Student: The target is a putative zinc-finger protein from Betaproteobacteria: MMNCKQATRMVSAGLDRKLALSERLALRVHLFLCERCSNFARQSRFLRQAAQAAARRDKSDAER

The starting design is a nanobody: QLQLVESGGGLVQAGGSMRLSCAASGTIDNYGMGWHRQAPGKQRELVARIAAGLTVYDDSVKGRFTISRDNTKNTVYLQMNSLKVEDTAVYYCAALDLSLPEFYDLNPYWGQGTQVTVSS

Folding the sequences together gives this model.
Amino acid sequence: MMNCKQATRMVSAGLDRKLALSERLALRVHLFLCERCSNFARQSRFLRQAAQAAARRDKSDAER
Amino acid sequence: QLQLVESGGGLVQAGGSMRLSCAASGTIDNYGMGWHRQAPGKQRELVARIAAGLTVYDDSVKGRFTISRDNTKNTVYLQMNSLKVEDTAVYYCAALDLSLPEFYDLNPYWGQGTQVTVSS
């Protein structure tokens, strides 16, 4: 079974590449069972989206 | 859409036992299942989850509560032993389709709940 170390690594990898279907399903099972890892996944995605939004704002300001 | 109906709640004396059932409207084979509870004036909290042959329990119920499932009956159970007044709450069944590839946000289906009241 996937452990918390493997799960957090896979969450981080999923932000940068498309995970295989088997990886996504295994990760989904672990995140359902582990609140700590599911919180990490949600927070990691949120921080990535916030960083991407900030970068787009800077680019928009430069083009004015 | 999967529908969930909880049953088996009621009034029980402290130290007693009770078994909750959650009947699903369809197959639960590919679902992770769980129980949560909400006491008056508190947030809904995790009690137990079962998926892929594994179980997880909140520390407050370990050794007293057991989650189990019967996929042939599309039913999930919560056996509650050594009940305490602090276990008084509305108990909710939850189901999450584990066959879906999305994993960043987990949004389960919920039942309407069943009241459990533990008196001293």

How does it sit on the target?

Tutor: The structures and every shift in binding discussed here are predictions, not measurements. Numbering runs sequentially along each chain, without an antibody scheme.

In the binder's CDR2 loop, Arg49, Ala51, Leu54 and Val56 gather around target Phe32 and Leu33. CDR3 runs across target Arg28, setting binder Phe103 among leucines and arginines, while binder Glu102 and Asp105 form salt bridges with target Arg45.

Student: What happens if the binder takes Gly32Trp and Phe103Val together?

Tutor: Predicted binding is far weaker than for the start. Binder Gly32, in CDR1, only grazes target Phe32, whereas Phe103 lies against target Leu19, Arg24, Leu27, Arg28 and Leu31. Valine may cover too little of that surface, or tryptophan may crowd CDR1, but the candidate has no reliable placement to inspect.

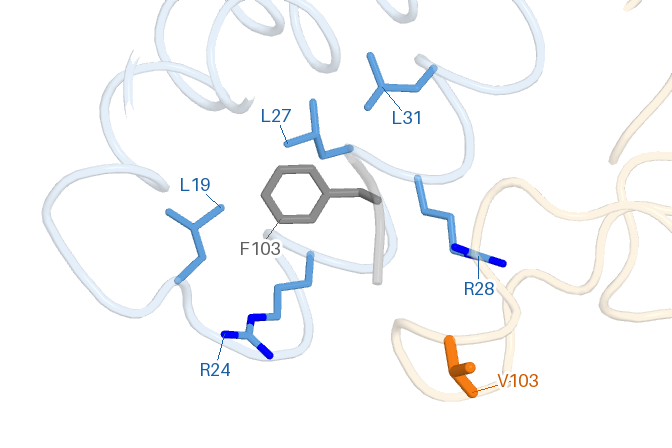
Phe103Val laid onto the earlier pose, with the old side chain gray, the new one orange, and target Leu19, Arg24, Leu27, Arg28 and Leu31 blue. Only one of the repeated predictions is pictured each time, with dashes for its possible hydrogen bonds; only those that persist from model to model count as bonds in the text.

Student: And Phe103Asp alone?

Tutor: That is computed to be unfavorable, so the start remains the running best. Where the aspartate sits is uncertain. Despite the nearby target arginines, a short, charged side chain is probably a poor substitute for a ring among leucines.

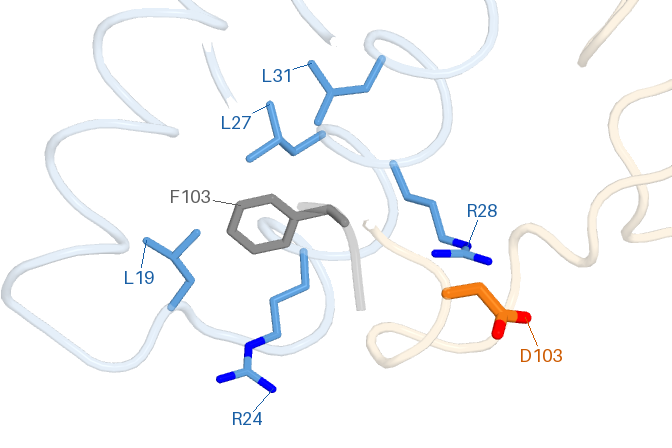
Phe103Asp laid onto the earlier pose, with target Leu19, Arg24, Leu27, Arg28 and Leu31.

Student: How about Gly34Val with Ala51Val?

Tutor: The pair is expected to reduce affinity. Binder Gly34, in CDR1, brushes target Phe32, and binder Ala51 rests against target Phe32 and Leu33. The new contacts are unclear. Branched side chains may not fit here, though either change could be responsible.

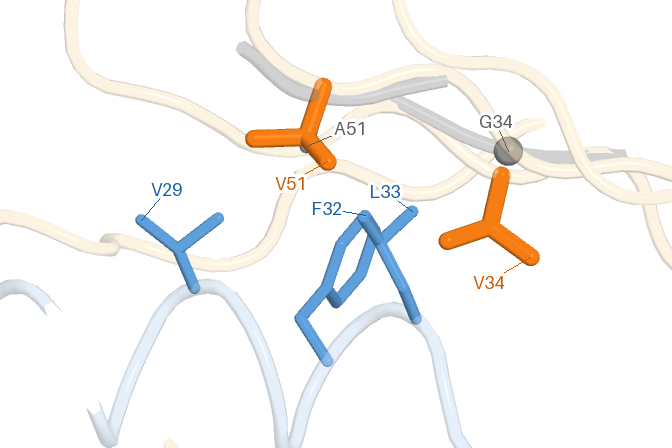
Ala51Val and Gly34Val laid onto the earlier pose, with target Val29, Phe32 and Leu33.

Student: What does Arg49Tyr do?

Tutor: Its predicted effect is strongly negative. Binder Arg49 lies along target Phe32 and hydrogen-bonds to its backbone. With tyrosine, no dependable arrangement emerges; a rigid ring presumably cannot reproduce arginine's flexible reach to that backbone.

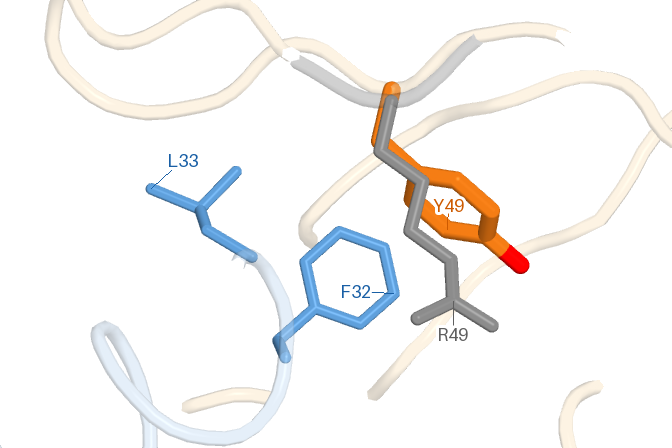
Arg49Tyr laid onto the earlier pose, with target Phe32 and Leu33.

Student: And Met33Tyr, in CDR1?

Tutor: This change is computed to be favorable, and the candidate becomes the running best. Both side chains only skim target Phe32, so direct contact does not explain it. Elsewhere, binder Asn30 now meets target Leu25, binder Ala52 meets target Val29, and binder Leu98 gains a backbone hydrogen bond to target Arg28. Binder Leu96 and Leu106 lose touch with that arginine, as does Phe103 with target Leu31. Tyrosine may act by resettling the loops.

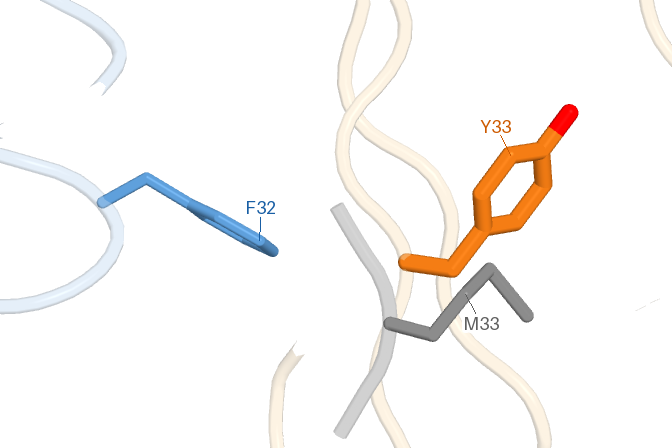
Met33Tyr, with target Phe32.

Student: With Tyr33 carried forward, what does Phe103Trp give?

Tutor: Much weaker predicted binding. In the running best, binder Phe103 contacts target Val11, Gly14, Leu19, Leu27 and Arg28, with a backbone hydrogen bond to that arginine. The tryptophan candidate cannot be placed with confidence. Perhaps the loop, with its present sequence, cannot seat the larger ring.

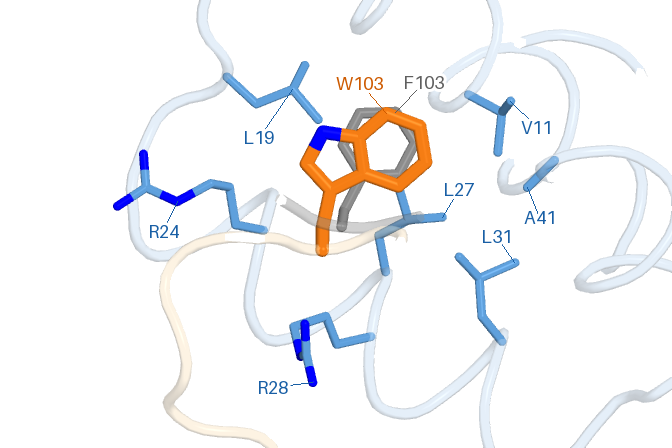
Phe103Trp, with target residues including Val11, Leu19, Leu27 and Arg28.

Student: What about Arg49Glu plus Tyr104Phe?

Tutor: They are expected to reduce affinity sharply, and the binding geometry becomes uncertain. Glutamate reverses binder Arg49's charge and cannot donate its hydrogen bond to the backbone of target Phe32. Binder Tyr104, which leans on target Ala41 and Arg45, loses only a hydroxyl. The first change looks more disruptive, but this candidate does not separate them.

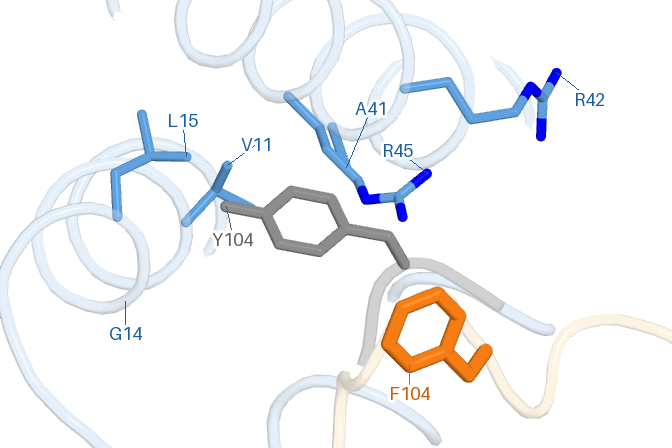
Tyr104Phe laid onto the earlier pose, with target residues including Gly14, Leu15, Ala41 and Arg45.

Student: How does Val56Tyr fare?

Tutor: The predicted effect is negative. Tyrosine keeps valine's contact with target Leu33, but the binder shifts. Its Glu102 gains contact with target Arg45, and its Phe103 with target Leu31 and Phe32. Meanwhile binder Asn30 leaves target Leu25, and binder Asp97 and Ser99 lose backbone hydrogen bonds to target Arg28 and Arg24, respectively. Extra bulk in CDR2 seems to cost CDR3 its alignment.

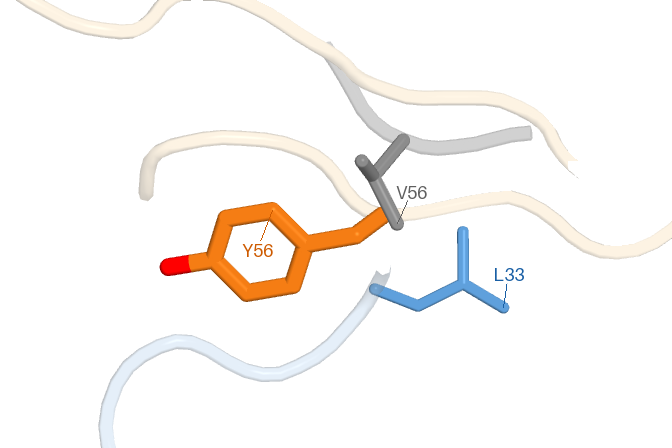
Val56Tyr, with target Leu33.

Student: And Leu96Tyr, in CDR3?

Tutor: It is computed to be highly unfavorable. Binder Leu96 sits against target Phe32, and the tyrosine version has no trustworthy pose. A longer, flat side chain with a polar tip may not fit beside the target's ring as leucine does.

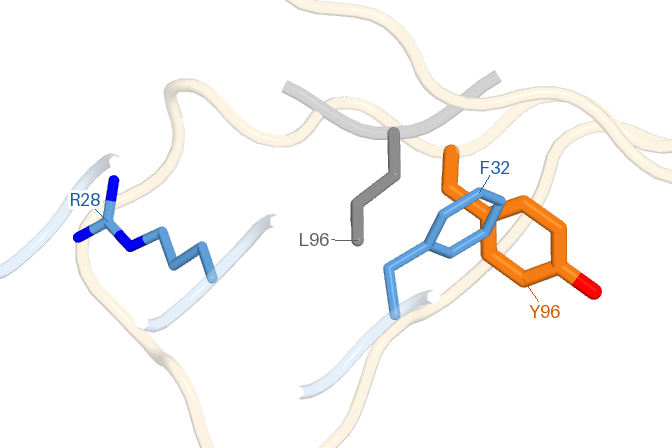
Leu96Tyr, with target Arg28 and Phe32.

Student: What comes of Ser99Val, in the same loop?

Tutor: Predicted binding is stronger, making this the running best. Binder Ser99 has a backbone hydrogen bond to target Arg24; valine instead makes a nonpolar contact with target Leu21. Binder Leu98 picks up target Leu25 as binder Asn30 lets it go. Leu98 also loses target Phe32, and Phe103 stops resting against target Arg28. Matching valine to a leucine plausibly outweighs those losses.

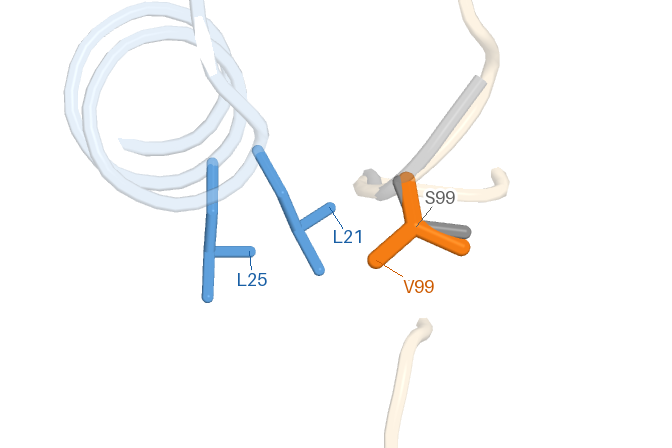
Ser99Val, with target Leu21 and Leu25.

Student: Keeping Tyr33 and Val99, what about Leu54Gly with Leu100Asn?

Tutor: A large loss of affinity is expected, with no clear placement for the candidate. Binder Leu54 covers target Leu33, and binder Leu100 makes a backbone hydrogen bond to target Arg24. Glycine removes the first side chain, while asparagine might alter the CDR3 shape that presents the bond. Either could matter.

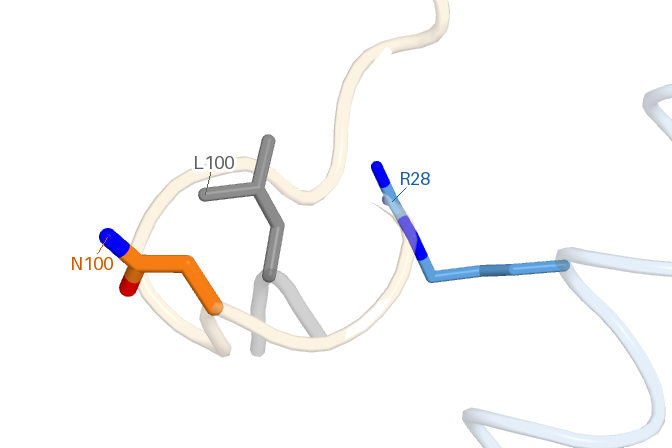
Leu100Asn, with target Arg28.

Student: And Asp97Gln together with Leu106Phe?

Tutor: The predicted effect is strongly negative. In the running best, binder Asp97 has a backbone hydrogen bond to target Arg28, and binder Leu106 touches target Leu31 and Ser38. The replacements' contacts are unresolved. Losing negative charge near an arginine could hurt, as could the added ring.

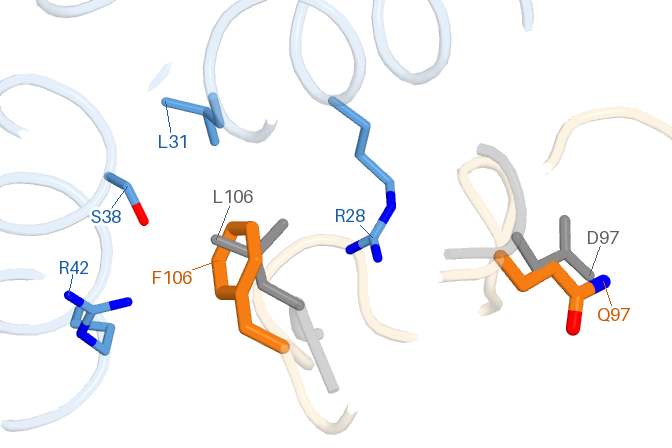
Leu106Phe and Asp97Gln, with target Arg28, Leu31, Ser38 and Arg42.

Student: What about Asp105Glu?

Tutor: Predicted binding is far weaker. At this stage binder Asp105 makes a backbone hydrogen bond to target Arg28. Glutamate keeps the charge and could in principle keep that bond, yet yields no convincing complex. The contacts do not explain this, though the shorter side chain may help shape CDR3.

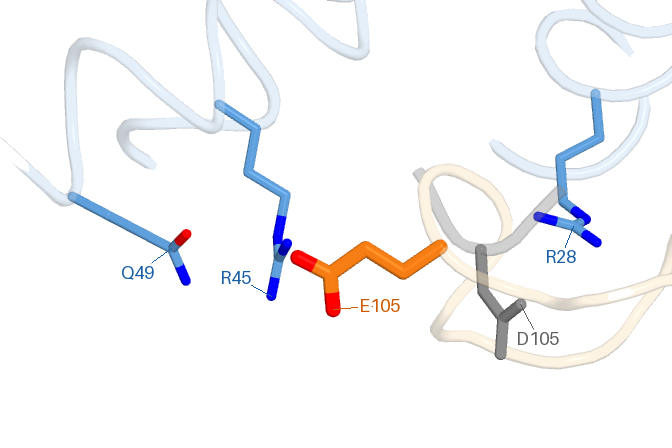
Asp105Glu laid onto the earlier pose, with target Arg28, Arg45 and Gln49.

Student: How do Ile50Leu and Phe103Asp do as a pair?

Tutor: They are computed to be very unfavorable, leaving the pose in doubt. Binder Ile50, in CDR2, has only glancing contact with target Phe32 and Leu33, while Phe103 now nestles among target Val11, Gly14, Leu15, Leu19 and Leu27. Aspartate already fares poorly alone, so charge in this nonpolar patch is the likelier cause, although Ile50Leu may contribute.

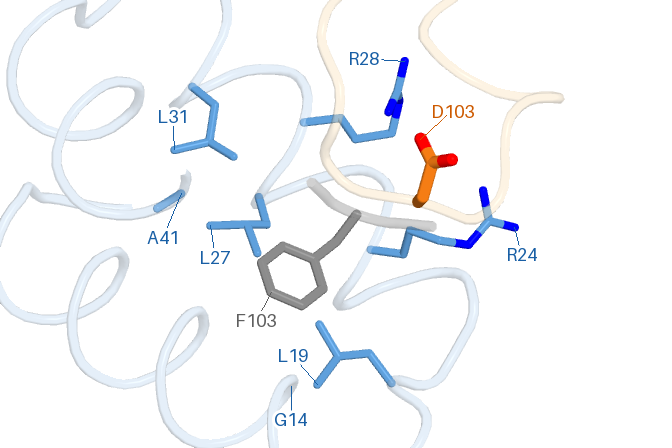
Phe103Asp, with target residues including Gly14, Leu19, Leu27 and Arg28.

Student: And Tyr104Asp?

Tutor: That is expected to reduce affinity greatly. Binder Tyr104 lies against target Arg45. Aspartate might seem a natural partner for arginine, but there is no reliable structure showing a salt bridge. The broad ring probably offers a surface that a small carboxylate cannot.

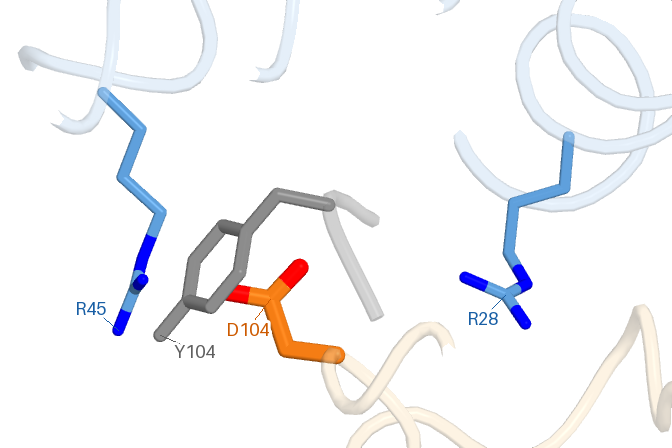
Tyr104Asp laid onto the earlier pose, with target Arg28 and Arg45.

Student: What if Ile50Leu comes with Leu96Asp?

Tutor: Predicted binding is much weaker, and the new contacts cannot be assigned. Binder Ile50 is at the fringe of target Phe32 and Leu33, whereas binder Leu96 bears directly on that phenylalanine. Burying a charge against the ring is probably costly, but neither change is tested alone.

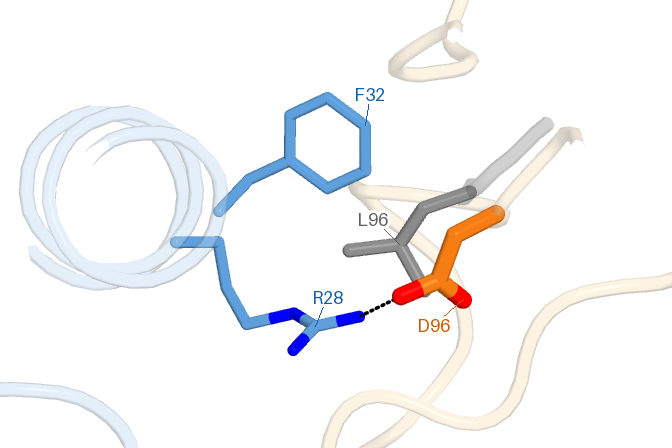
Leu96Asp, with target Arg28 and Phe32.

Student: How about Tyr33Arg and Phe103Asn?

Tutor: Their predicted effect is heavily negative, with no settled binding mode. Arginine brings charge to a binder position that just brushes target Phe32. Asparagine puts a small polar group where Phe103 meets target Val11, Leu15, Leu19 and Leu27. Losing either aromatic ring could be to blame.

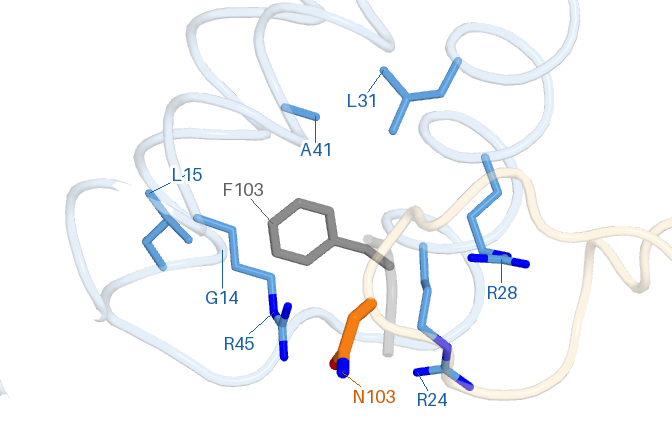
Phe103Asn laid onto the earlier pose, with target residues including Gly14, Leu15, Arg28 and Leu31.

Student: And Phe103Trp with Pro108Leu?

Tutor: This pair is expected to enhance affinity, and both changes join the running best. Binder Trp103 keeps phenylalanine's contacts, adds target Leu31 and hydrogen-bonds to the backbone of target Gly14, something a phenyl ring cannot do. Farther along CDR3, Leu108 reaches target Phe32, where proline has no lasting target contact. Binder Pro101 gains a backbone hydrogen bond to target Arg24, though binder Leu98 stops resting against target Leu25 and Arg28, and binder Leu106 leaves target Ser38.

The earlier Phe103Trp candidate lacks both Val99 and Leu108. Either might help the loop accommodate tryptophan, so no single change gets the credit.

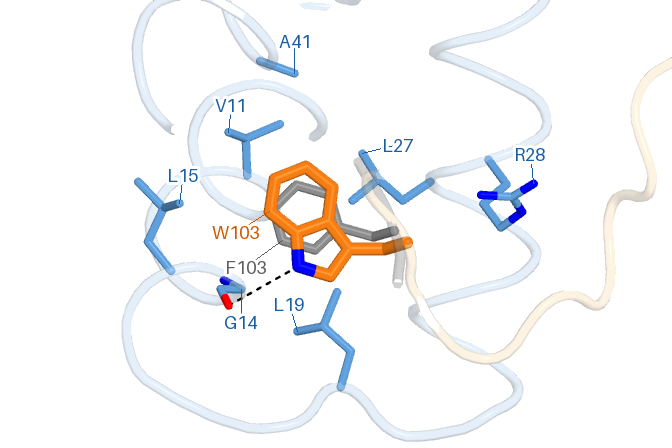
Phe103Trp, with target residues including Val11, Gly14, Leu15, Leu19 and Leu27.

Student: What does Asp29Ala do?

Tutor: Predicted binding is essentially unchanged, and the running best keeps Asp29. Neither side chain at this CDR1 position engages the target consistently, which probably explains why losing the charge matters little.

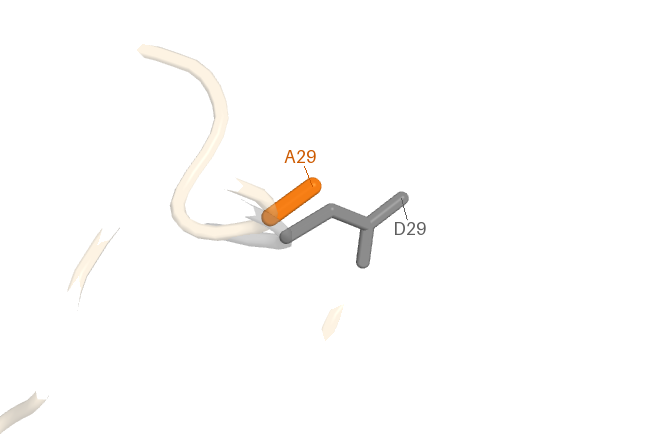
Asp29Ala, with no target residue close enough to be drawn.

Student: Which design comes out best overall?

Tutor: The one carrying Met33Tyr, Ser99Val, Phe103Trp and Pro108Leu: QLQLVESGGGLVQAGGSMRLSCAASGTIDNYGYGWHRQAPGKQRELVARIAAGLTVYDDSVKGRFTISRDNTKNTVYLQMNSLKVEDTAVYYCAALDLVLPEWYDLNLYWGQGTQVTVSS

Its interface is confidently modelled, and its predicted binding is far stronger than the start's.

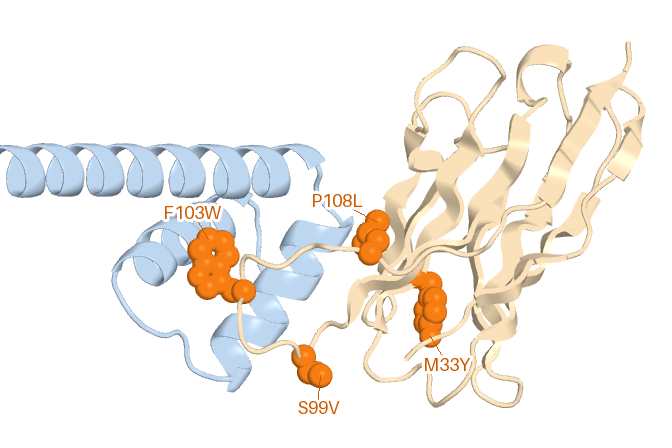
The whole final complex, with the target pale blue, the binder pale orange and side chains that differ from the start as orange spheres.

Student: So what does this target want from a binder?

Tutor: The predictions favor covering two nonpolar patches. Around target Phe32 and Leu33, that means binder Arg49 with its hydrogen bond, a small Ala51, and aliphatic side chains at 54, 56, 96 and 108. The patch around target Val11, Leu15, Leu19 and Leu27 calls for an aromatic at binder 103: phenylalanine, or tryptophan in the company of Val99 and Leu108.

They also favor a CDR3 whose backbone hydrogen-bonds to target Arg24 and Arg28, with valine at binder 99, aspartate at 105 and Tyr104 against target Arg45. Binder Tyr33 appears to help indirectly.

They argue against small or charged replacements at binder 103, aspartate at 104, tyrosine at 49, 56 or 96, and even glutamate at 105. In these predictions, adding an acidic side chain near the target's arginines is no substitute for a well-fitted ring.